An antibody Fv modeled against an NfeD family protein

The target was an NfeD family protein from Enterobacteriaceae, possibly a single domain of it: VSRFKGKEFTLSDDIVNGKGQLLIGDTFWPVETLHNENYPAGTRVIVTDMQGITLKVMTIEDKNENKE

The starting binder was an antibody Fv: VH: QVQLQQPGAEVVKPGASVRLSCKASGYTFTDHSYNWVKQRPGQGLEWIGNIMPAFDVINHNEKFKSKATLTADTSSSTAYMQLSSLTSDDSAVYYCARASAKKKGFAYWGQGTTLTVSS VL: DVQMTQSPASLSVSVGETVTITCRASENINKLLAWYQQKQGKSPQLLVYAASNLVAGVPSRFSGSGSGTQYSLKINSLQSEDFGSYYCQHYFIPLQTFGSGTKLEIK

The site comprised strand residues Gln21, Leu23, Ile24 and Thr27 through Pro30, together with loop residues Arg3, Phe4, Gly25, Asp26 and Ile53. Target residues appear here without a prefix, while H: and L: mark the binder's heavy and light chains, each numbered sequentially. Every structure was computed, and every statement about binding is a prediction drawn from a modeled interface, not a measurement.

The first candidate changed H:Ser33 to Phe in CDR-H1, where the serine made backbone and side-chain hydrogen bonds to Asp26. Predicted binding was much weaker, and the model found no reliable pose. Phenylalanine probably suited the carboxylate poorly, replacing a small hydrogen-bond donor with a bulky nonpolar ring.

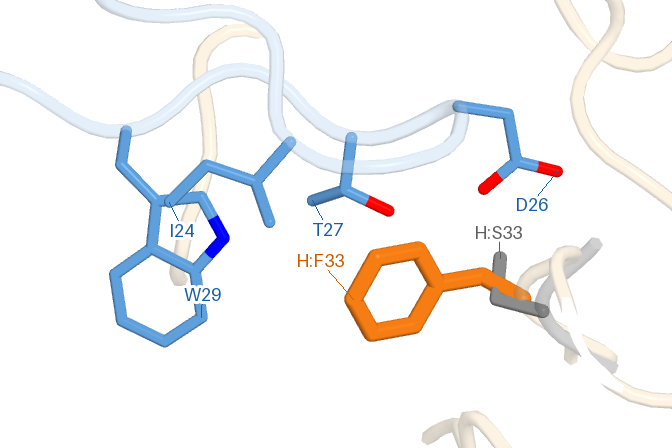
H:Ser33 to Phe overlaid near Ile24, Asp26, Thr27 and Trp29, with the old side chain gray, the new one orange and target residues blue. Throughout, dashed lines are the polar contacts of just the one model drawn; only those that persist from model to model count as bonds in the text.

In CDR-H3, H:Ala99 rested against Asp26. Changing H:Ala99 to Tyr gave a candidate far less likely to bind, by the model, with no dependable placement on the target. A rigid aromatic ring may have been hard to accommodate beside the aspartate.

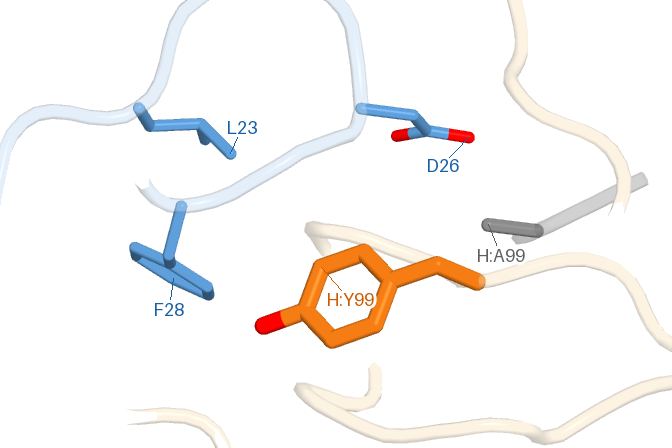
H:Ala99 to Tyr, with Leu23, Asp26 and Phe28.

H:Lys103 to Glu reversed the charge of a CDR-H3 residue that formed a salt bridge with Asp13 and lay against Phe28. This candidate outperformed the starting design in silico and became the running best. The glutamate made no lasting target contact, but neighboring H:Lys104 now packed against Leu23. The loop may have settled more favorably, although these contacts do not fully explain a gain that came with the loss of a salt bridge.

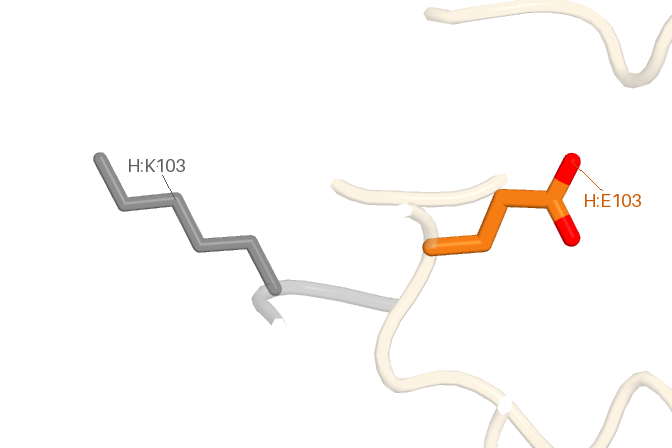
H:Lys103 to Glu in overlay, with no target residue near enough to draw.

H:His32 to Tyr altered another CDR-H1 residue that hydrogen-bonded to Asp26. The substitution was predicted to be severely damaging, and the complex could not be modeled with confidence. The longer tyrosine may have fitted poorly here or disturbed the loop carrying H:Ser33.

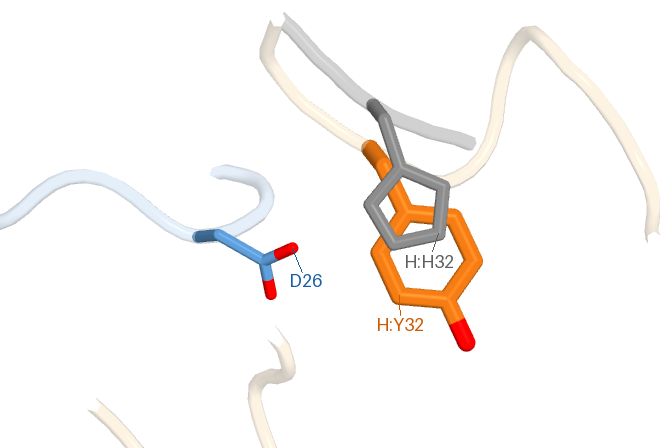
H:His32 to Tyr, with Asp26.

The next candidate paired H:Ser33 to His with L:Pro94 to Tyr. The serine hydrogen-bonded to Asp26 and Thr27 in the running best, while the CDR-L3 proline sat against Thr27 and Trp29. The pair underperformed badly in silico and yielded no convincing pose. Both substitutions put larger rings at close contacts, so crowding was plausible, but their effects could not be separated.

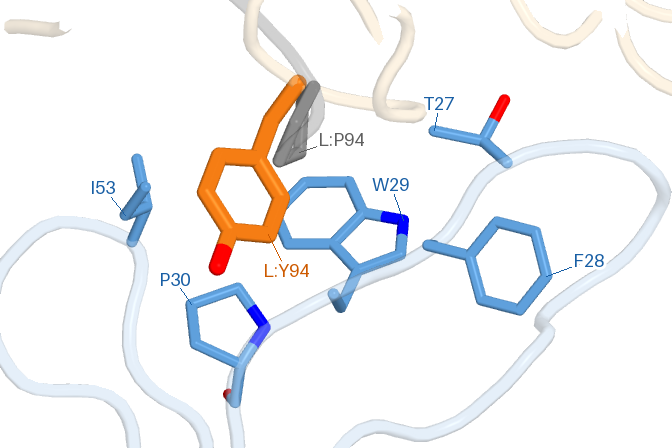
L:Pro94 to Tyr overlaid near Thr27, Phe28, Trp29, Pro30 and Ile53.

H:Phe55 to Asn replaced a CDR-H2 ring that lay among Phe4, Lys7, Phe9 and Ile24. Predicted binding fell sharply, and the binder's position became uncertain. A short polar amide presumably could not cover this largely hydrophobic patch as the phenyl ring had.

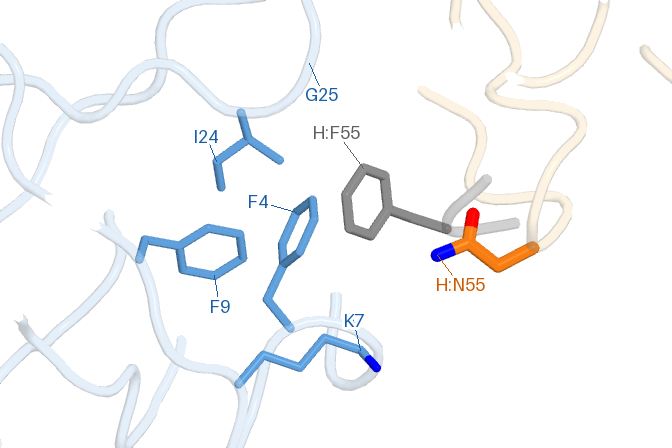
H:Phe55 to Asn overlaid near Phe4, Lys7, Phe9, Ile24 and Gly25.

H:Asp56 to Gln was combined with L:Ile93 to Trp. The CDR-H2 aspartate had formed a salt bridge with Arg3, and the CDR-L3 isoleucine had touched Pro30 and Ile53. By the model, this candidate was less likely to bind than the running best. The glutamine hydrogen-bonded to Arg3 without pairing charges, and the tryptophan spread across Gln21, Phe28, Trp29, Pro30 and Ile53, while L:Phe92 lost its hold on Gln21. Losing the salt bridge, the Gln21 contacts or both may have outweighed the broader packing.

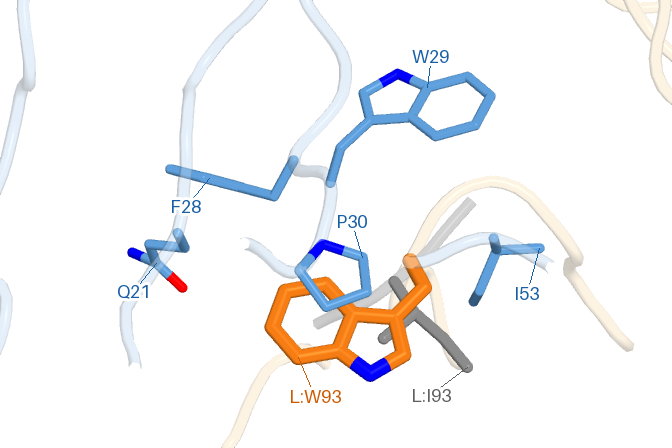
L:Ile93 to Trp, with Gln21, Phe28, Trp29, Pro30 and Ile53.

Another candidate enlarged two hydrophobic residues, H:Val57 to Ile and L:Phe92 to Trp. The valine had contacted Phe4 and Trp29, and the phenylalanine had packed against Gln21 while hydrogen-bonding to it through the backbone. The combination was predicted to be highly damaging, with no trustworthy pose. Added bulk at either position could have been responsible.

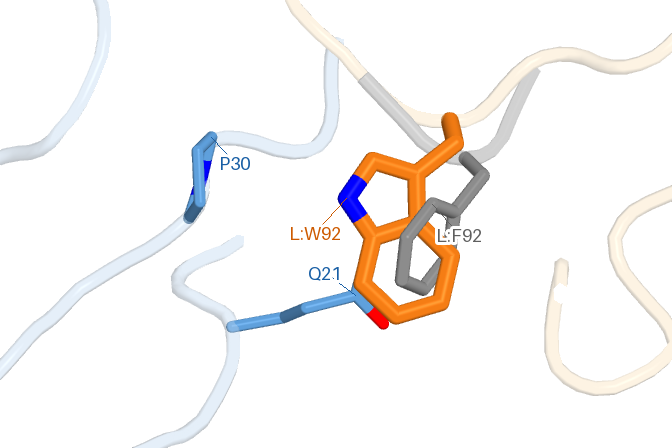
L:Phe92 to Trp overlaid near Gln21 and Pro30.

H:Ala54 to Glu, at a CDR-H2 position without a persistent target contact, was tested with L:Phe92 to Tyr at the Gln21 contact. Predicted binding was essentially unchanged, and the running best was kept. The glutamate also stayed clear of the target, and the tyrosine preserved both the packing and the backbone hydrogen bond, apparently gaining little from its hydroxyl.

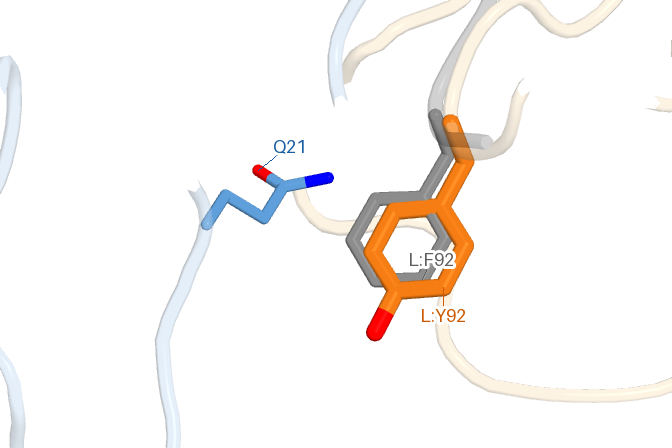
L:Phe92 to Tyr, with Gln21.

H:His32 to Asn and L:Phe92 to Lys together changed one partner of Asp26 and one of Gln21. In silico, the candidate underperformed by a wide margin and lacked a well-defined pose. Each substitution removed a ring from the interface, but neither could be singled out as the cause.

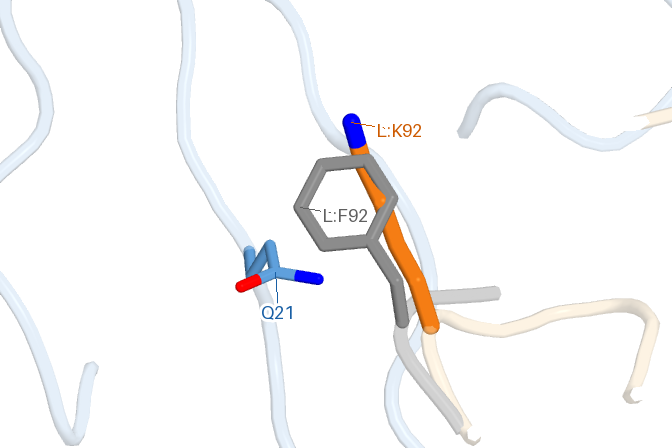
L:Phe92 to Lys overlaid near Gln21.

H:Ala99 to Lys was then paired with L:Phe92 to Pro, replacing residues that touched Asp26 and Gln21, respectively. The pair was predicted to be tolerated, ranking about level with the running best, and was not carried forward. The lysine formed a salt bridge with Asp26 and hydrogen bonds to its backbone and to Thr27. The proline engaged Phe28 instead of Gln21, through packing and a backbone-to-backbone hydrogen bond. Nearby CDR-L3 contacts shifted, L:Tyr91 left Phe28, and H:His32 lost its bond to Asp26, so gains and losses may have canceled.

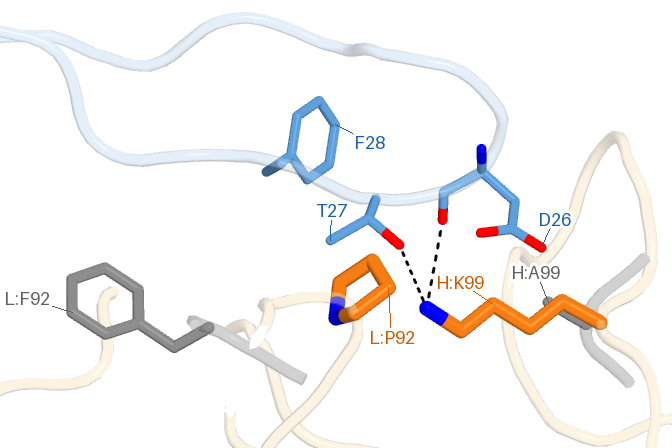
L:Phe92 to Pro and H:Ala99 to Lys in overlay, with Asp26, Thr27 and Phe28.

H:Ala99 to Ser added only a hydroxyl to the methyl group that touched Asp26. Predicted binding was far weaker, and no reliable pose emerged. The contacts did not explain this, but since serine failed where the much longer lysine had been accommodated, size alone seemed not to govern this position.

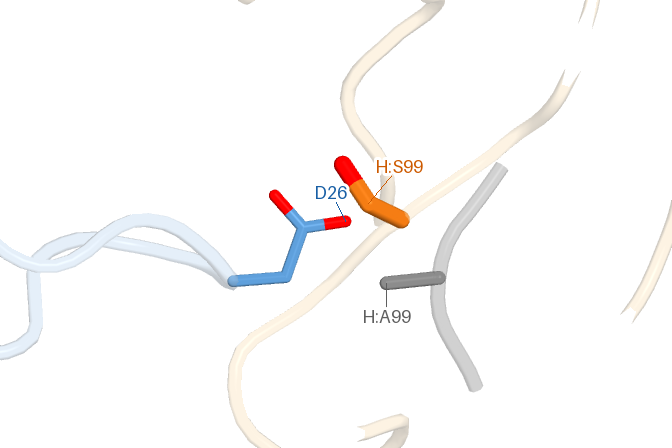
H:Ala99 to Ser overlaid near Asp26.

L:Tyr91 to Arg exchanged a CDR-L3 ring that packed against Phe28 for a charged side chain. The model judged the candidate much less likely to bind and could not place it confidently. Arginine was probably a poor replacement for an aromatic partner on this nonpolar surface.

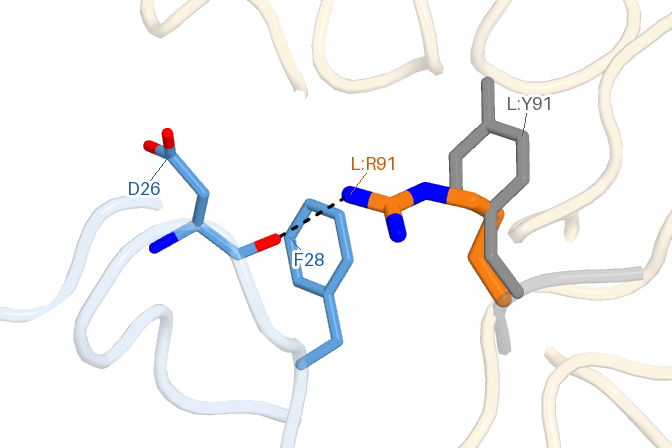
L:Tyr91 to Arg, with Asp26 and Phe28.

H:Asp56 to Tyr, at the salt bridge with Arg3, came together with L:Phe92 to Thr, at the contact with Gln21. These substitutions were predicted to be very damaging and left the pose unresolved. Both candidates that removed the charge of H:Asp56 thus fared worse, which suggested a useful ion pair, although each carried a second substitution.

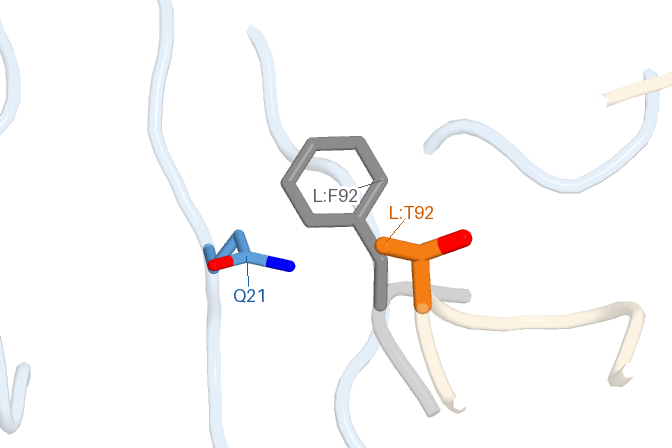
L:Phe92 to Thr overlaid near Gln21.

H:Ala99 to Lys, beside Asp26, returned in combination with L:Gln96 to Leu, at a CDR-L3 position that made no regular target contact. Predicted binding was stronger, and this candidate became the running best. The lysine packed against Asp26 and hydrogen-bonded to its backbone, this time without a salt bridge, and H:His32 again lost its bond to Asp26. The leucine remained off the target. The new lysine contact offered a plausible explanation, but an indirect effect of the leucine could not be excluded.

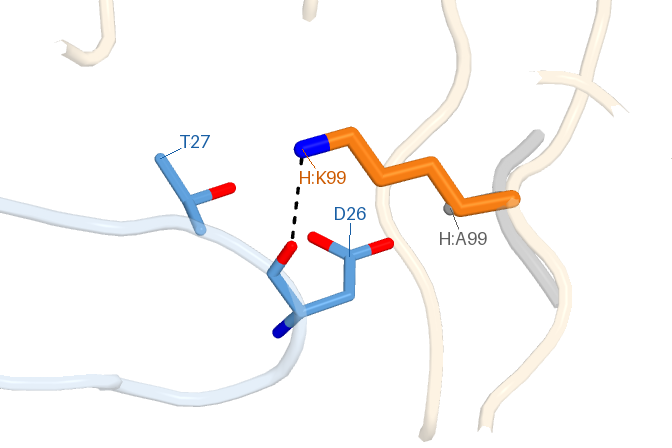
H:Ala99 to Lys, with Asp26 and Thr27.

On that background, H:Gly105 to Val was joined by L:Ile93 to Asn. The CDR-H3 glycine had no stable target contact, whereas the isoleucine lay against Pro30 and Ile53. The pair was predicted to be advantageous and was adopted into the running best. The asparagine kept the same two partners and the valine gained none, so the contacts left the improvement unexplained. Valine might have stiffened the loop, but neither substitution was tested alone.

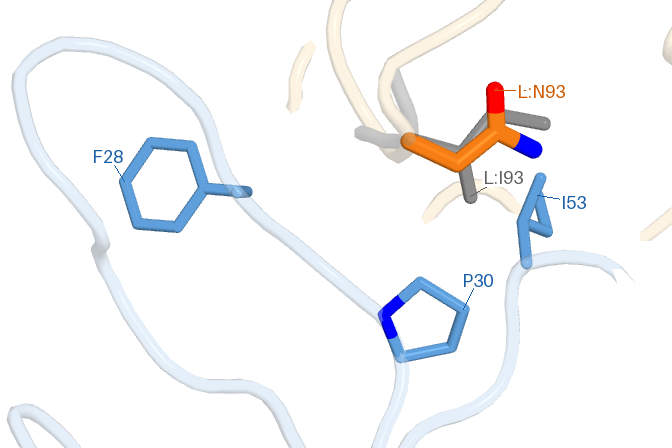
L:Ile93 to Asn, with Phe28, Pro30 and Ile53.

L:Pro94 to Ile replaced the proline seated against Thr27 and Trp29. The candidate greatly underperformed the running best in silico. Yet the isoleucine retained both contacts, reached Ile53 and formed a backbone-to-backbone hydrogen bond with Phe28. The extra contacts may have come at the expense of a loop shape that proline had maintained.

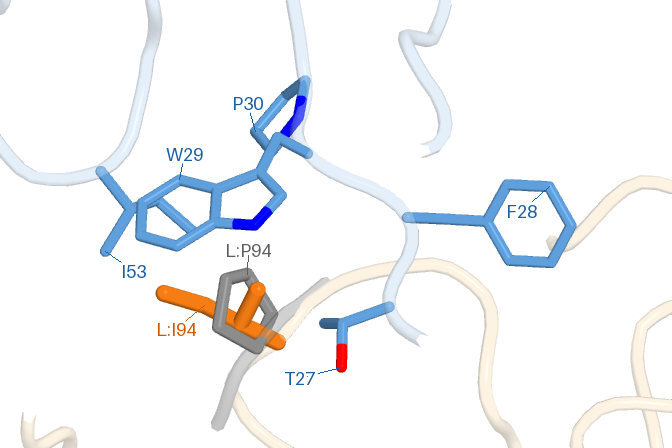
L:Pro94 to Ile, with Thr27, Phe28, Trp29, Pro30 and Ile53.

L:Pro94 to Leu placed a differently branched side chain at the same contact with Thr27 and Trp29. Predicted binding was again much weaker. The leucine touched Trp29 and Ile53 but lost Thr27. With isoleucine, leucine and, in a pair, tyrosine all faring poorly, the compact ring and restricted backbone of proline appeared to matter more than hydrophobic area.

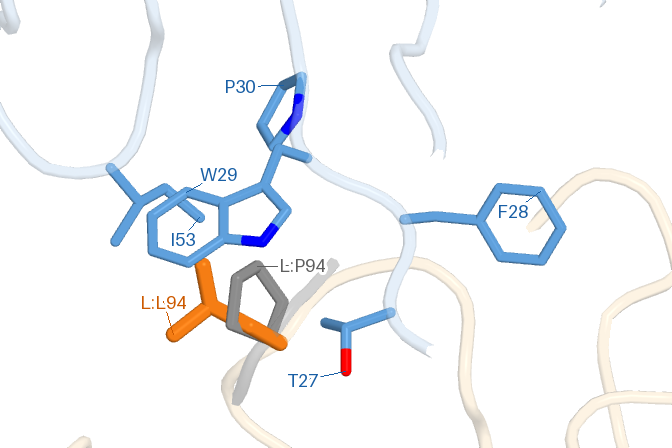
L:Pro94 to Leu, with Thr27, Phe28, Trp29, Pro30 and Ile53.

The best design overall carried H:Ala99 to Lys, H:Lys103 to Glu, H:Gly105 to Val, L:Ile93 to Asn and L:Gln96 to Leu. It was far more likely to bind than the starting design, by the model, although its interface was predicted with only moderate confidence.

Its sequence was: VH: QVQLQQPGAEVVKPGASVRLSCKASGYTFTDHSYNWVKQRPGQGLEWIGNIMPAFDVINHNEKFKSKATLTADTSSSTAYMQLSSLTSDDSAVYYCARKSAKEKVFAYWGQGTTLTVSS VL: DVQMTQSPASLSVSVGETVTITCRASENINKLLAWYQQKQGKSPQLLVYAASNLVAGVPSRFSGSGSGTQYSLKINSLQSEDFGSYYCQHYFNPLLTFGSGTKLEIK

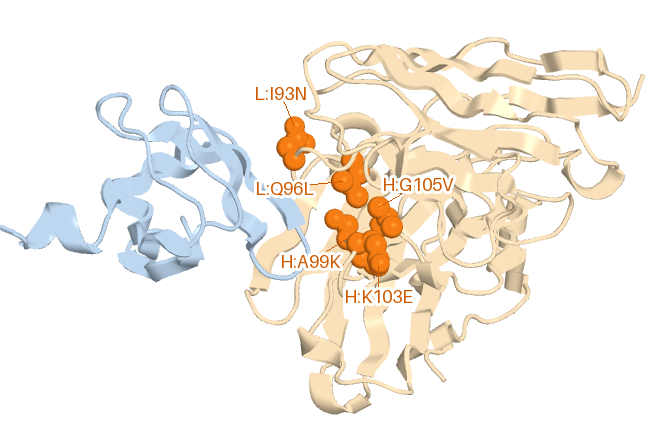
The whole final complex, with the target pale blue, the binder pale orange and side chains that differ from the start as orange spheres.

The predictions favored a binder that met Asp26 with a small hydrogen-bond donor at H:Ser33 and a lysine at H:99, while H:Lys104 lay across Leu23, Asp26 and Phe28. They also favored keeping H:His32, even though its hydrogen bond was absent from the final model. The hydrophobic surfaces were best served by H:Phe55 against Phe4 and Ile24, L:Tyr91 against Phe28, and L:Pro94 against Thr27 and Trp29. Support was less direct for an acid at H:56 facing Arg3, valine at H:57 beside Trp29, phenylalanine or tyrosine at L:92 beside Gln21, and asparagine at L:93 against Pro30 and Ile53.

The model disfavored bulky rings at H:33, tyrosine at H:32, tyrosine or serine at H:99, asparagine or arginine in place of the aromatic H:Phe55 and L:Tyr91, respectively, and every tested replacement of L:Pro94. Additional contacts did not reliably strengthen predicted binding, and each improvement included a substitution that ended up off the target, suggesting that loop shape mattered alongside contact chemistry.